Interviewer: The target is the bacterial toxin HigB-1, and the binder is a nanobody. What chemical problem does this site pose?

Designer: It mixes greasy and charged side chains across helices and loops. A binder has to cover the nonpolar patches without burying charges that lack a partner. All structures and binding outcomes here come from computation, not measurement.

Interviewer: The target sequence is: MALEFKDKWLEQFYEDDKRHRLIPSSIENALFRKLEILDAAQAESDLRIPPGNRFEHLEGNLKGWCSIRVNKQYRLIFQWVDGVALNTYLDPHKY

The starting nanobody is: EVQLVESGGGVVQPGGSLRLSCVASRITFRKHAHAWYRQTPGNQRDWLATIYRYDLTDYADSVKGRFTVSRDNAKNTVYLQMNSLRPEDTALYYCRDYSSDYWGQGTLVTVSS

This is the structural model for those sequences.
Amino acid sequence: MALEFKDKWLEQFYEDDKRHRLIPSSIENALFRKLEILDAAQAESDLRIPPGNRFEHLEGNLKGWCSIRVNKQYRLIFQWVDGVALNTYLDPHKY
Amino acid sequence: EVQLVESGGGVVQPGGSLRLSCVASRITFRKHAHAWYRQTPGNQRDWLATIYRYDLTDYADSVKGRFTVSRDNAKNTVYLQMNSLRPEDTALYYCRDYSSDYWGQGTLVTVSS
């Protein structure tokens, strides 16, 4: 498994197709595609595709964490260790 | 044991259409994303389109509106329908299964008058 979650409700969304109040209906399709990218990726280079992912290594208090964008208002935050996205969570973040 | 075989390439005139196929063996085909790339000599492979579970899709801007990715899970096959082809679409086209680090050998598309 290349993807592990911080929050059970995000895991249930991805694995069981369960909606959750913290996931706006407007982002559900985008969020699912981004989670599938994290689940399927073999290397960091895979995280840069599609380019709208805007993959980055974070700094400051989140040094050691990575992000990809879901849309203009949301991102996924995770640690990338040995080909696995760990502690993955959905972060409301204005770009 | 995962093998990917691309087919459907050929020579077409500008404005023409081709449909590429990518057949995958023995893996849970619908579980992971599949993508199409293309490559011209001396250049890196360019991403074109990805199909995800539930037939969600993404496209590169250069092909959006002209190319359509689809799949037939019963045949373990991913398709790339290419319409309104231009000479700059000439390339070797590859499919990729993200669940494994496999690429096919590619299928050549030549668009020329």

Numbering is sequential along each chain, with no antibody scheme. Each step modifies the template, meaning the best design so far. How do D58N and R96H together alter the way the binder recognises the target?

Designer: Predicted recognition worsens sharply. In the template, the binder's D58 in CDR2 forms a salt bridge with target R33 and rests against P50, while its R96 in CDR3 pairs with target D46. Asparagine and a mostly neutral histidine give up both charges, and the variant cannot be placed reliably. This step can't divide the blame.

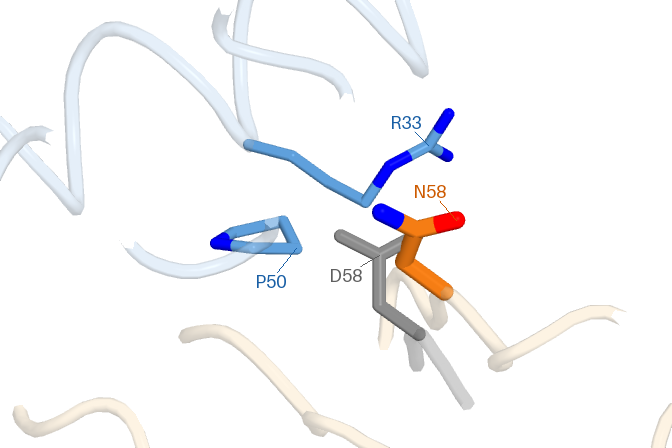
D58N beside target R33 and P50, with the old side chain gray, the new one orange and target residues blue. Dashes in these pictures mark polar contacts in a single prediction; some don't hold up in repeat predictions, and the text doesn't count them.

Interviewer: Gain, loss or no change from Y52R with T57Q?

Designer: A large predicted loss. The binder's Y52, in CDR2, lies across R33, E36 and I37 of a target helix, whereas T57 only grazes R33. No dependable binding arrangement emerges. Trading a flat ring for a positive charge near R33 is a plausible cause, though T57Q may contribute.

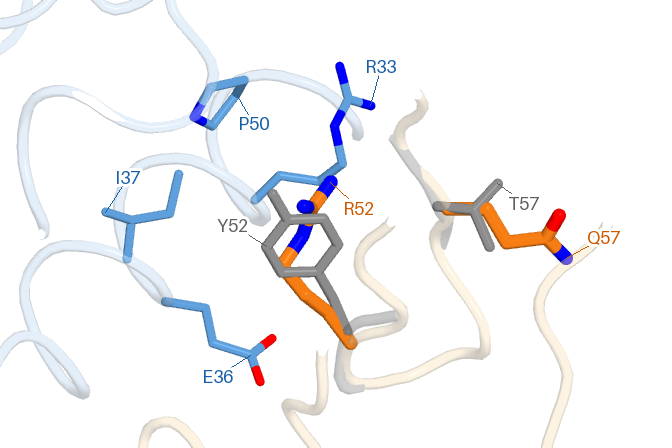
Y52R and T57Q laid onto the earlier design's pose, with target R33, E36, I37 and P50.

Interviewer: Assuming a variant with D58S and S100Y were built, would it beat the template?

Designer: Probably not; it is predicted to fall far short. Serine is short and neutral, so it cannot reproduce the salt bridge to target R33. Tyrosine adds bulk in CDR3, where the binder's S100 just brushes target Q42. The variant's placement is too uncertain to read new contacts.

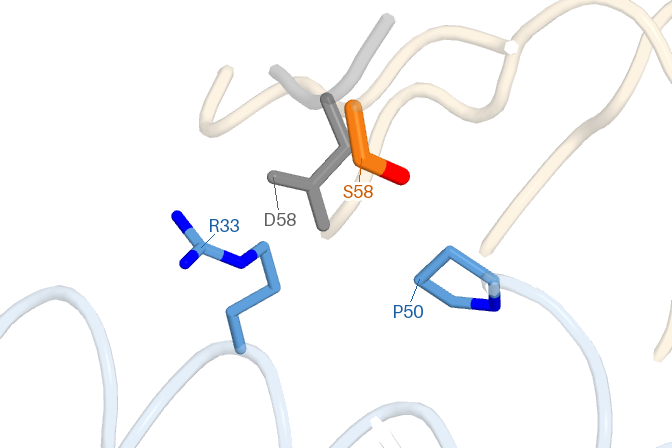
D58S with target R33 and P50.

Interviewer: True or false: D58Y with R96K makes the nanobody a weaker binder.

Designer: True, it is predicted to be much weaker, with no trustworthy fit. Lysine keeps the charge that faced target D46, though with different reach and hydrogen bonding. Tyrosine replaces the acid facing target R33 with a large neutral ring. Since they change together, lysine cannot be judged alone.

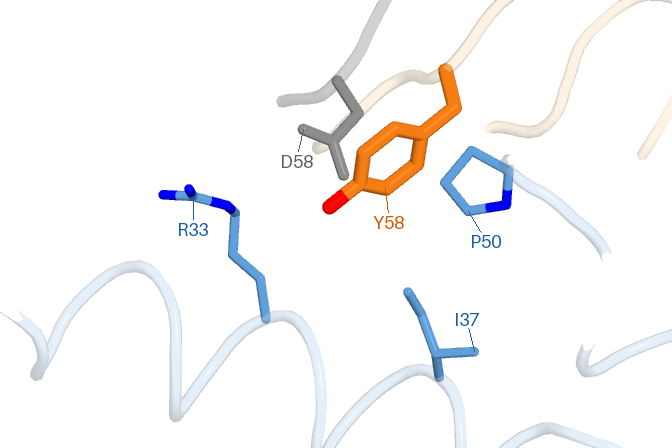
D58Y with target R33, I37 and P50.

Interviewer: How do Y52Q and S100N change affinity for the target?

Designer: They probably lower it greatly, and the modelled complex becomes unreliable. Glutamine lacks the broad face that tyrosine lays over target R33, E36 and I37. I suspect that matters more than changing the peripheral S100, but neither substitution is isolated.

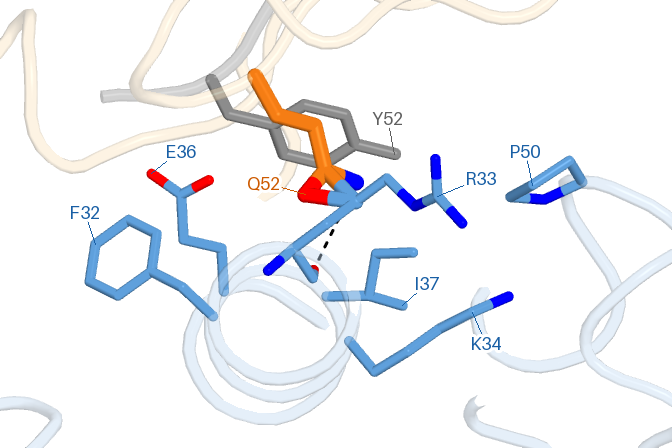
Y52Q with target F32, R33, K34, E36, I37 and P50.

Interviewer: Can you tell me whether Y54K damages the interface?

Designer: No damage; predicted binding benefits greatly. The binder's Y54, in CDR2, hydrogen-bonds to D17 in a target loop and leans on target F32. Lysine turns that hydrogen bond into a salt bridge and still reaches F32. The charge pairing plausibly outweighs what is lost elsewhere: binder R53's packing against target Y14, and binder Y98's backbone hydrogen bond to target Q42. Y54K joins the template.

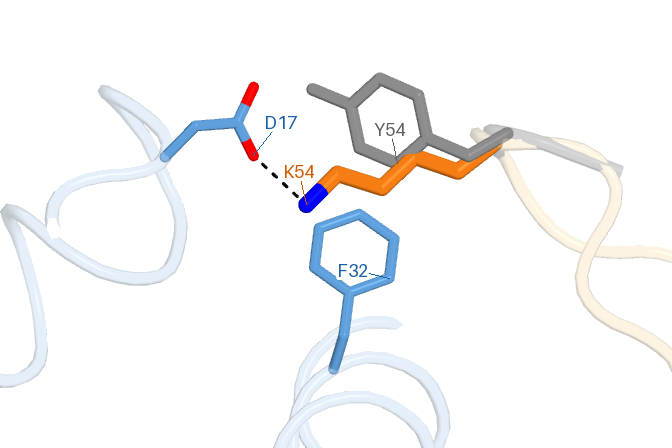
Y54K with target D17 and F32.

Interviewer: What does R53W do to recognition of the target?

Designer: It gets much worse in the prediction. The binder's R53, also in CDR2, hydrogen-bonds to target Y14 and lies against F32 and E36. Tryptophan keeps only the backbone hydrogen bond to E36. A rigid ring apparently cannot replace a flexible chain whose positive, hydrogen-bonding tip suits this acidic neighbourhood.

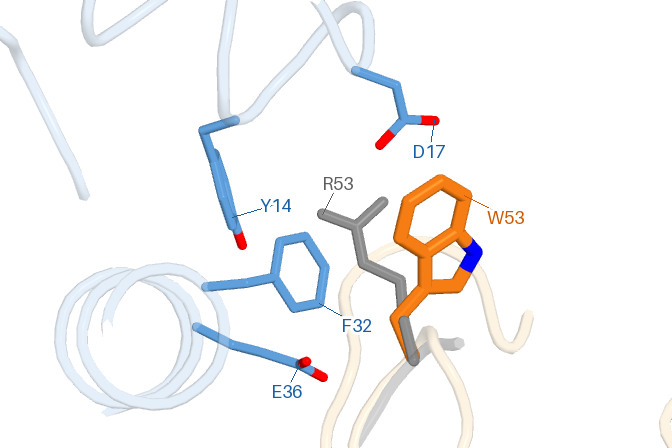
R53W with target Y14, D17, F32 and E36.

Interviewer: Is L56T a gain, a loss or no change?

Designer: A loss, computed to be large. The binder's L56 in CDR2 nestles against N29, F32 and R33 on the target helix. Threonine still meets N29 and R33 but loses F32. Being shorter and more polar, it probably leaves that aromatic ring poorly covered.

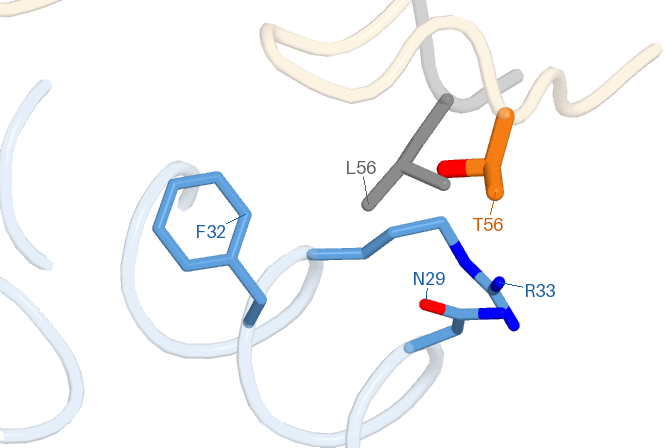
L56T with target N29, F32 and R33.

Interviewer: If D58N were built alone on the current template, would it bind better?

Designer: Probably not; the prediction puts it far behind. Asparagine is nearly aspartate's shape but cannot form the salt bridge with target R33, and the variant finds no convincing position. This isolated substitution suggests that the charge itself matters. It could also account for the first step without any effect from R96H.

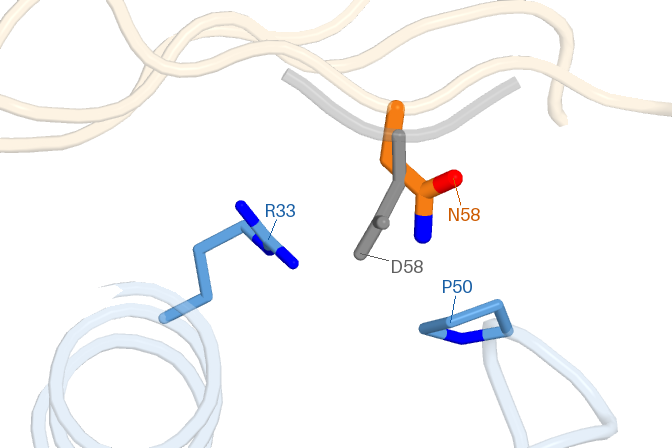
D58N with target R33 and P50.

Interviewer: True or false: Y52A with R96E weakens binding.

Designer: True, and by a wide predicted margin. Alanine removes the ring covering target R33, E36 and I37, while glutamate puts a negative charge where arginine paired with target D46. Lost packing or repulsion could each explain why no credible complex appears.

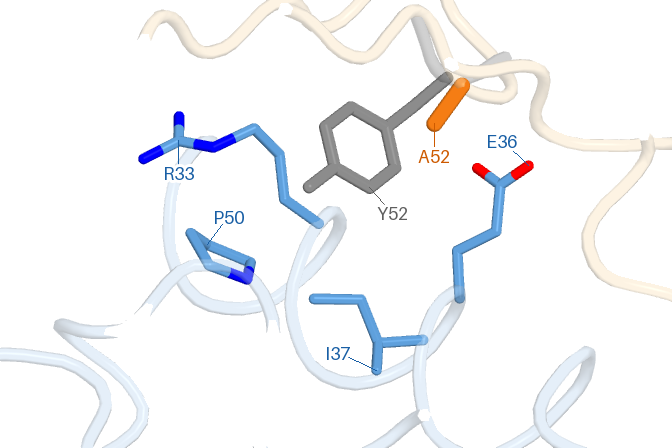
Y52A laid onto the earlier design's pose, with target R33, E36, I37 and P50.

Interviewer: And how does affinity respond to H32Y with Y98I?

Designer: It probably rises, by a clear margin. The binder's H32 in CDR1 only skims target E36, whereas tyrosine there settles against target A40. In CDR3, isoleucine keeps Y98's contact with A40, and the neighbouring S99 now reaches it too. Closer packing around that small nonpolar residue may be the reason, though neither substitution can take sole credit. Both enter the template.

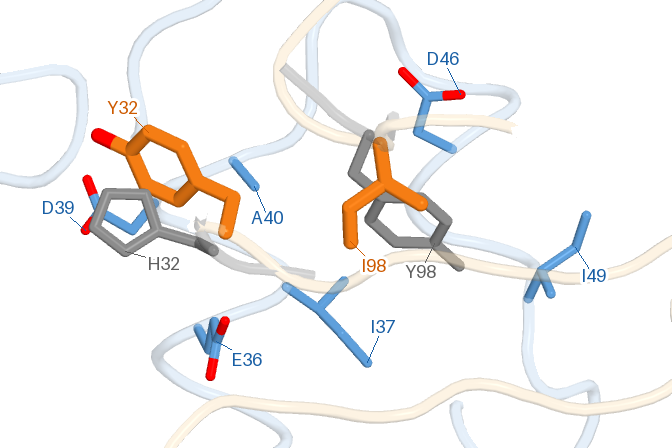
Y98I and H32Y with target E36, I37, D39, A40, D46 and I49.

Interviewer: Would you say D58Q damages the interface?

Designer: Yes, binding likely suffers badly. The binder's aspartate pairs with target R33 and touches P50, but with glutamine the placement becomes doubtful. Extra reach and an amide's hydrogen bonds seem unable to make up for the missing charge.

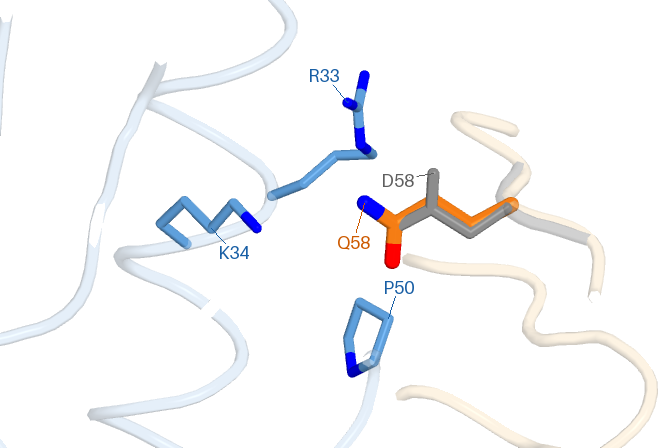
D58Q laid onto the earlier design's pose, with target R33, K34 and P50.

Interviewer: How do R30N and D101N alter recognition?

Designer: Predicted recognition clearly improves. The binder's R30 in CDR1 has a salt bridge with target D39 in this template, and asparagine keeps no lasting contact. In CDR3, D101 has no stable partner, and N101 merely brushes target Q42. These contacts don't explain the gain, but they suggest that the D39 bridge is dispensable. Both substitutions carry forward.

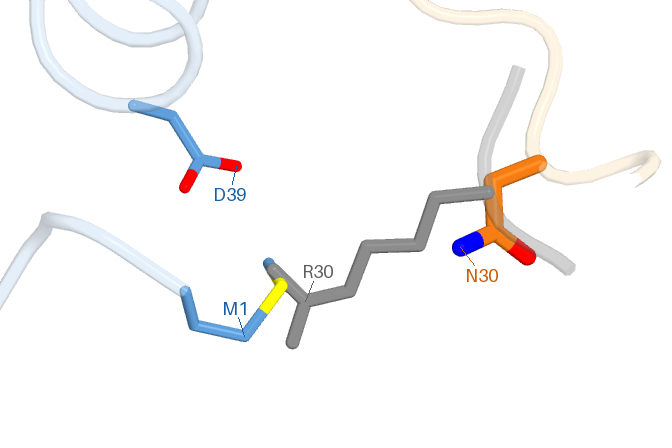
R30N with target M1 and D39.

Interviewer: Gain, loss or no change for D58T?

Designer: A heavy predicted loss. Threonine offers a hydroxyl and a methyl where aspartate meets target R33 and P50, and no reliable arrangement results. As with the other replacements here, the likeliest problem is that R33 loses its negative partner.

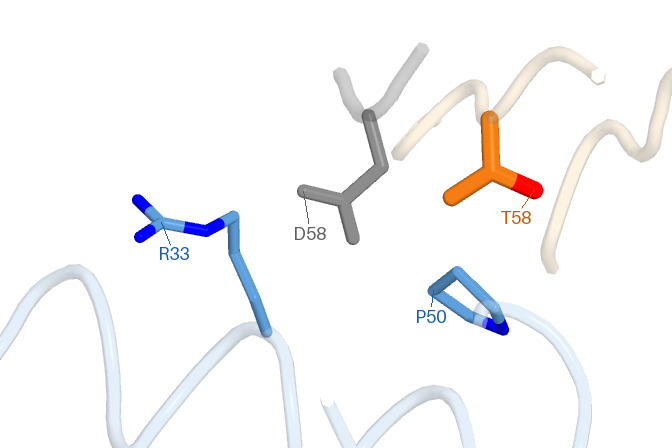
D58T with target R33 and P50.

Interviewer: Suppose K31L and S99R were built together. Would that beat the template?

Designer: Probably not; they are predicted to be about even. At binder position 31 in CDR1, leucine grazes target E36 just as lysine does. Arginine at 99 keeps serine's contact with target A40 and the backbone hydrogen bond to Q42. A backbone bond needs no particular side chain, which may explain the tolerance. The template stays as it is.

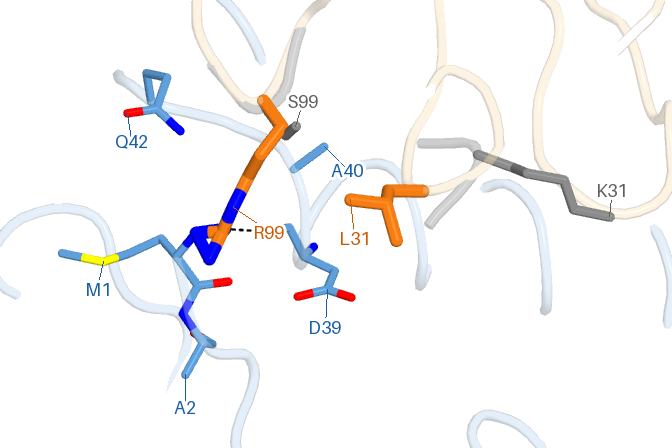
S99R and K31L with target M1, A2, D39, A40 and Q42.

Interviewer: True or false: Y32P makes it a weaker binder.

Designer: False; predicted binding barely shifts. In this template, the binder's Y32 only lightly touches target E36 and D39, and no longer rests on A40. Proline keeps a faint contact with E36, and binder K31 gains a salt bridge to D39. Either the ring contributes little here or the new bridge compensates. Y32P is not adopted.

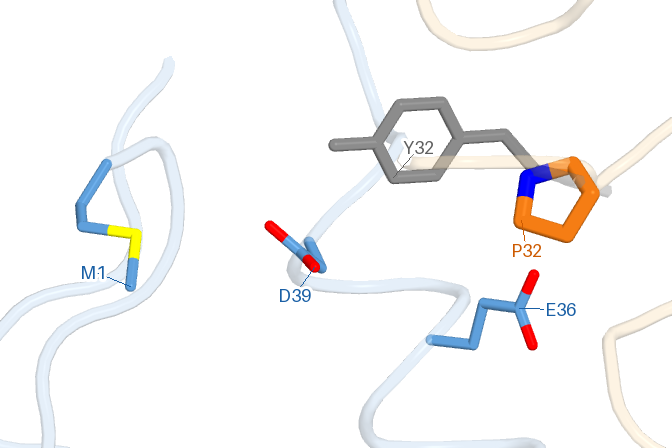
Y32P with target M1, E36 and D39.

Interviewer: Which design is best overall?

Designer: The template carrying R30N, H32Y, Y54K, Y98I and D101N. It has a confidently modelled interface and is predicted to bind far better than the start.

Its sequence is: EVQLVESGGGVVQPGGSLRLSCVASRITFNKYAHAWYRQTPGNQRDWLATIYRKDLTDYADSVKGRFTVSRDNAKNTVYLQMNSLRPEDTALYYCRDISSNYWGQGTLVTVSS

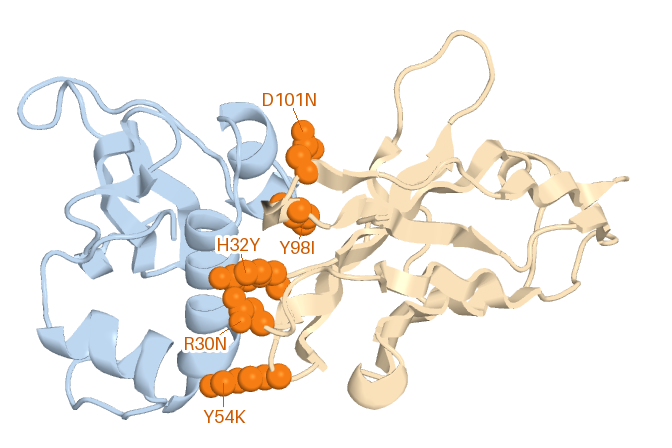
The whole final complex, with the target pale blue, the binder pale orange and side chains that differ from the start as orange spheres.

Interviewer: So what does this target want from a binder?

Designer: The predictions favor a CDR2 that matches the target's charges and covers its helix. That means aspartate at binder position 58 for target R33, lysine at 54 for D17, arginine at 53 for Y14 and E36, and leucine at 56 against F32. They also support keeping the ring of Y52 and the charge of R96, which pairs with target D46, although neither is changed alone.

Around that core, the binder's framework W47 covers target I49, P50 and P51, and its I98 and S99 enclose target A40. The backbones of binder A33 and S99 hydrogen-bond to target E36 and Q42. Binder positions 30 to 32 and the side chain at 99 look more forgiving. Avoid a bulky ring at 53, a short polar residue at 56 and, most consistently, a neutral residue at 58.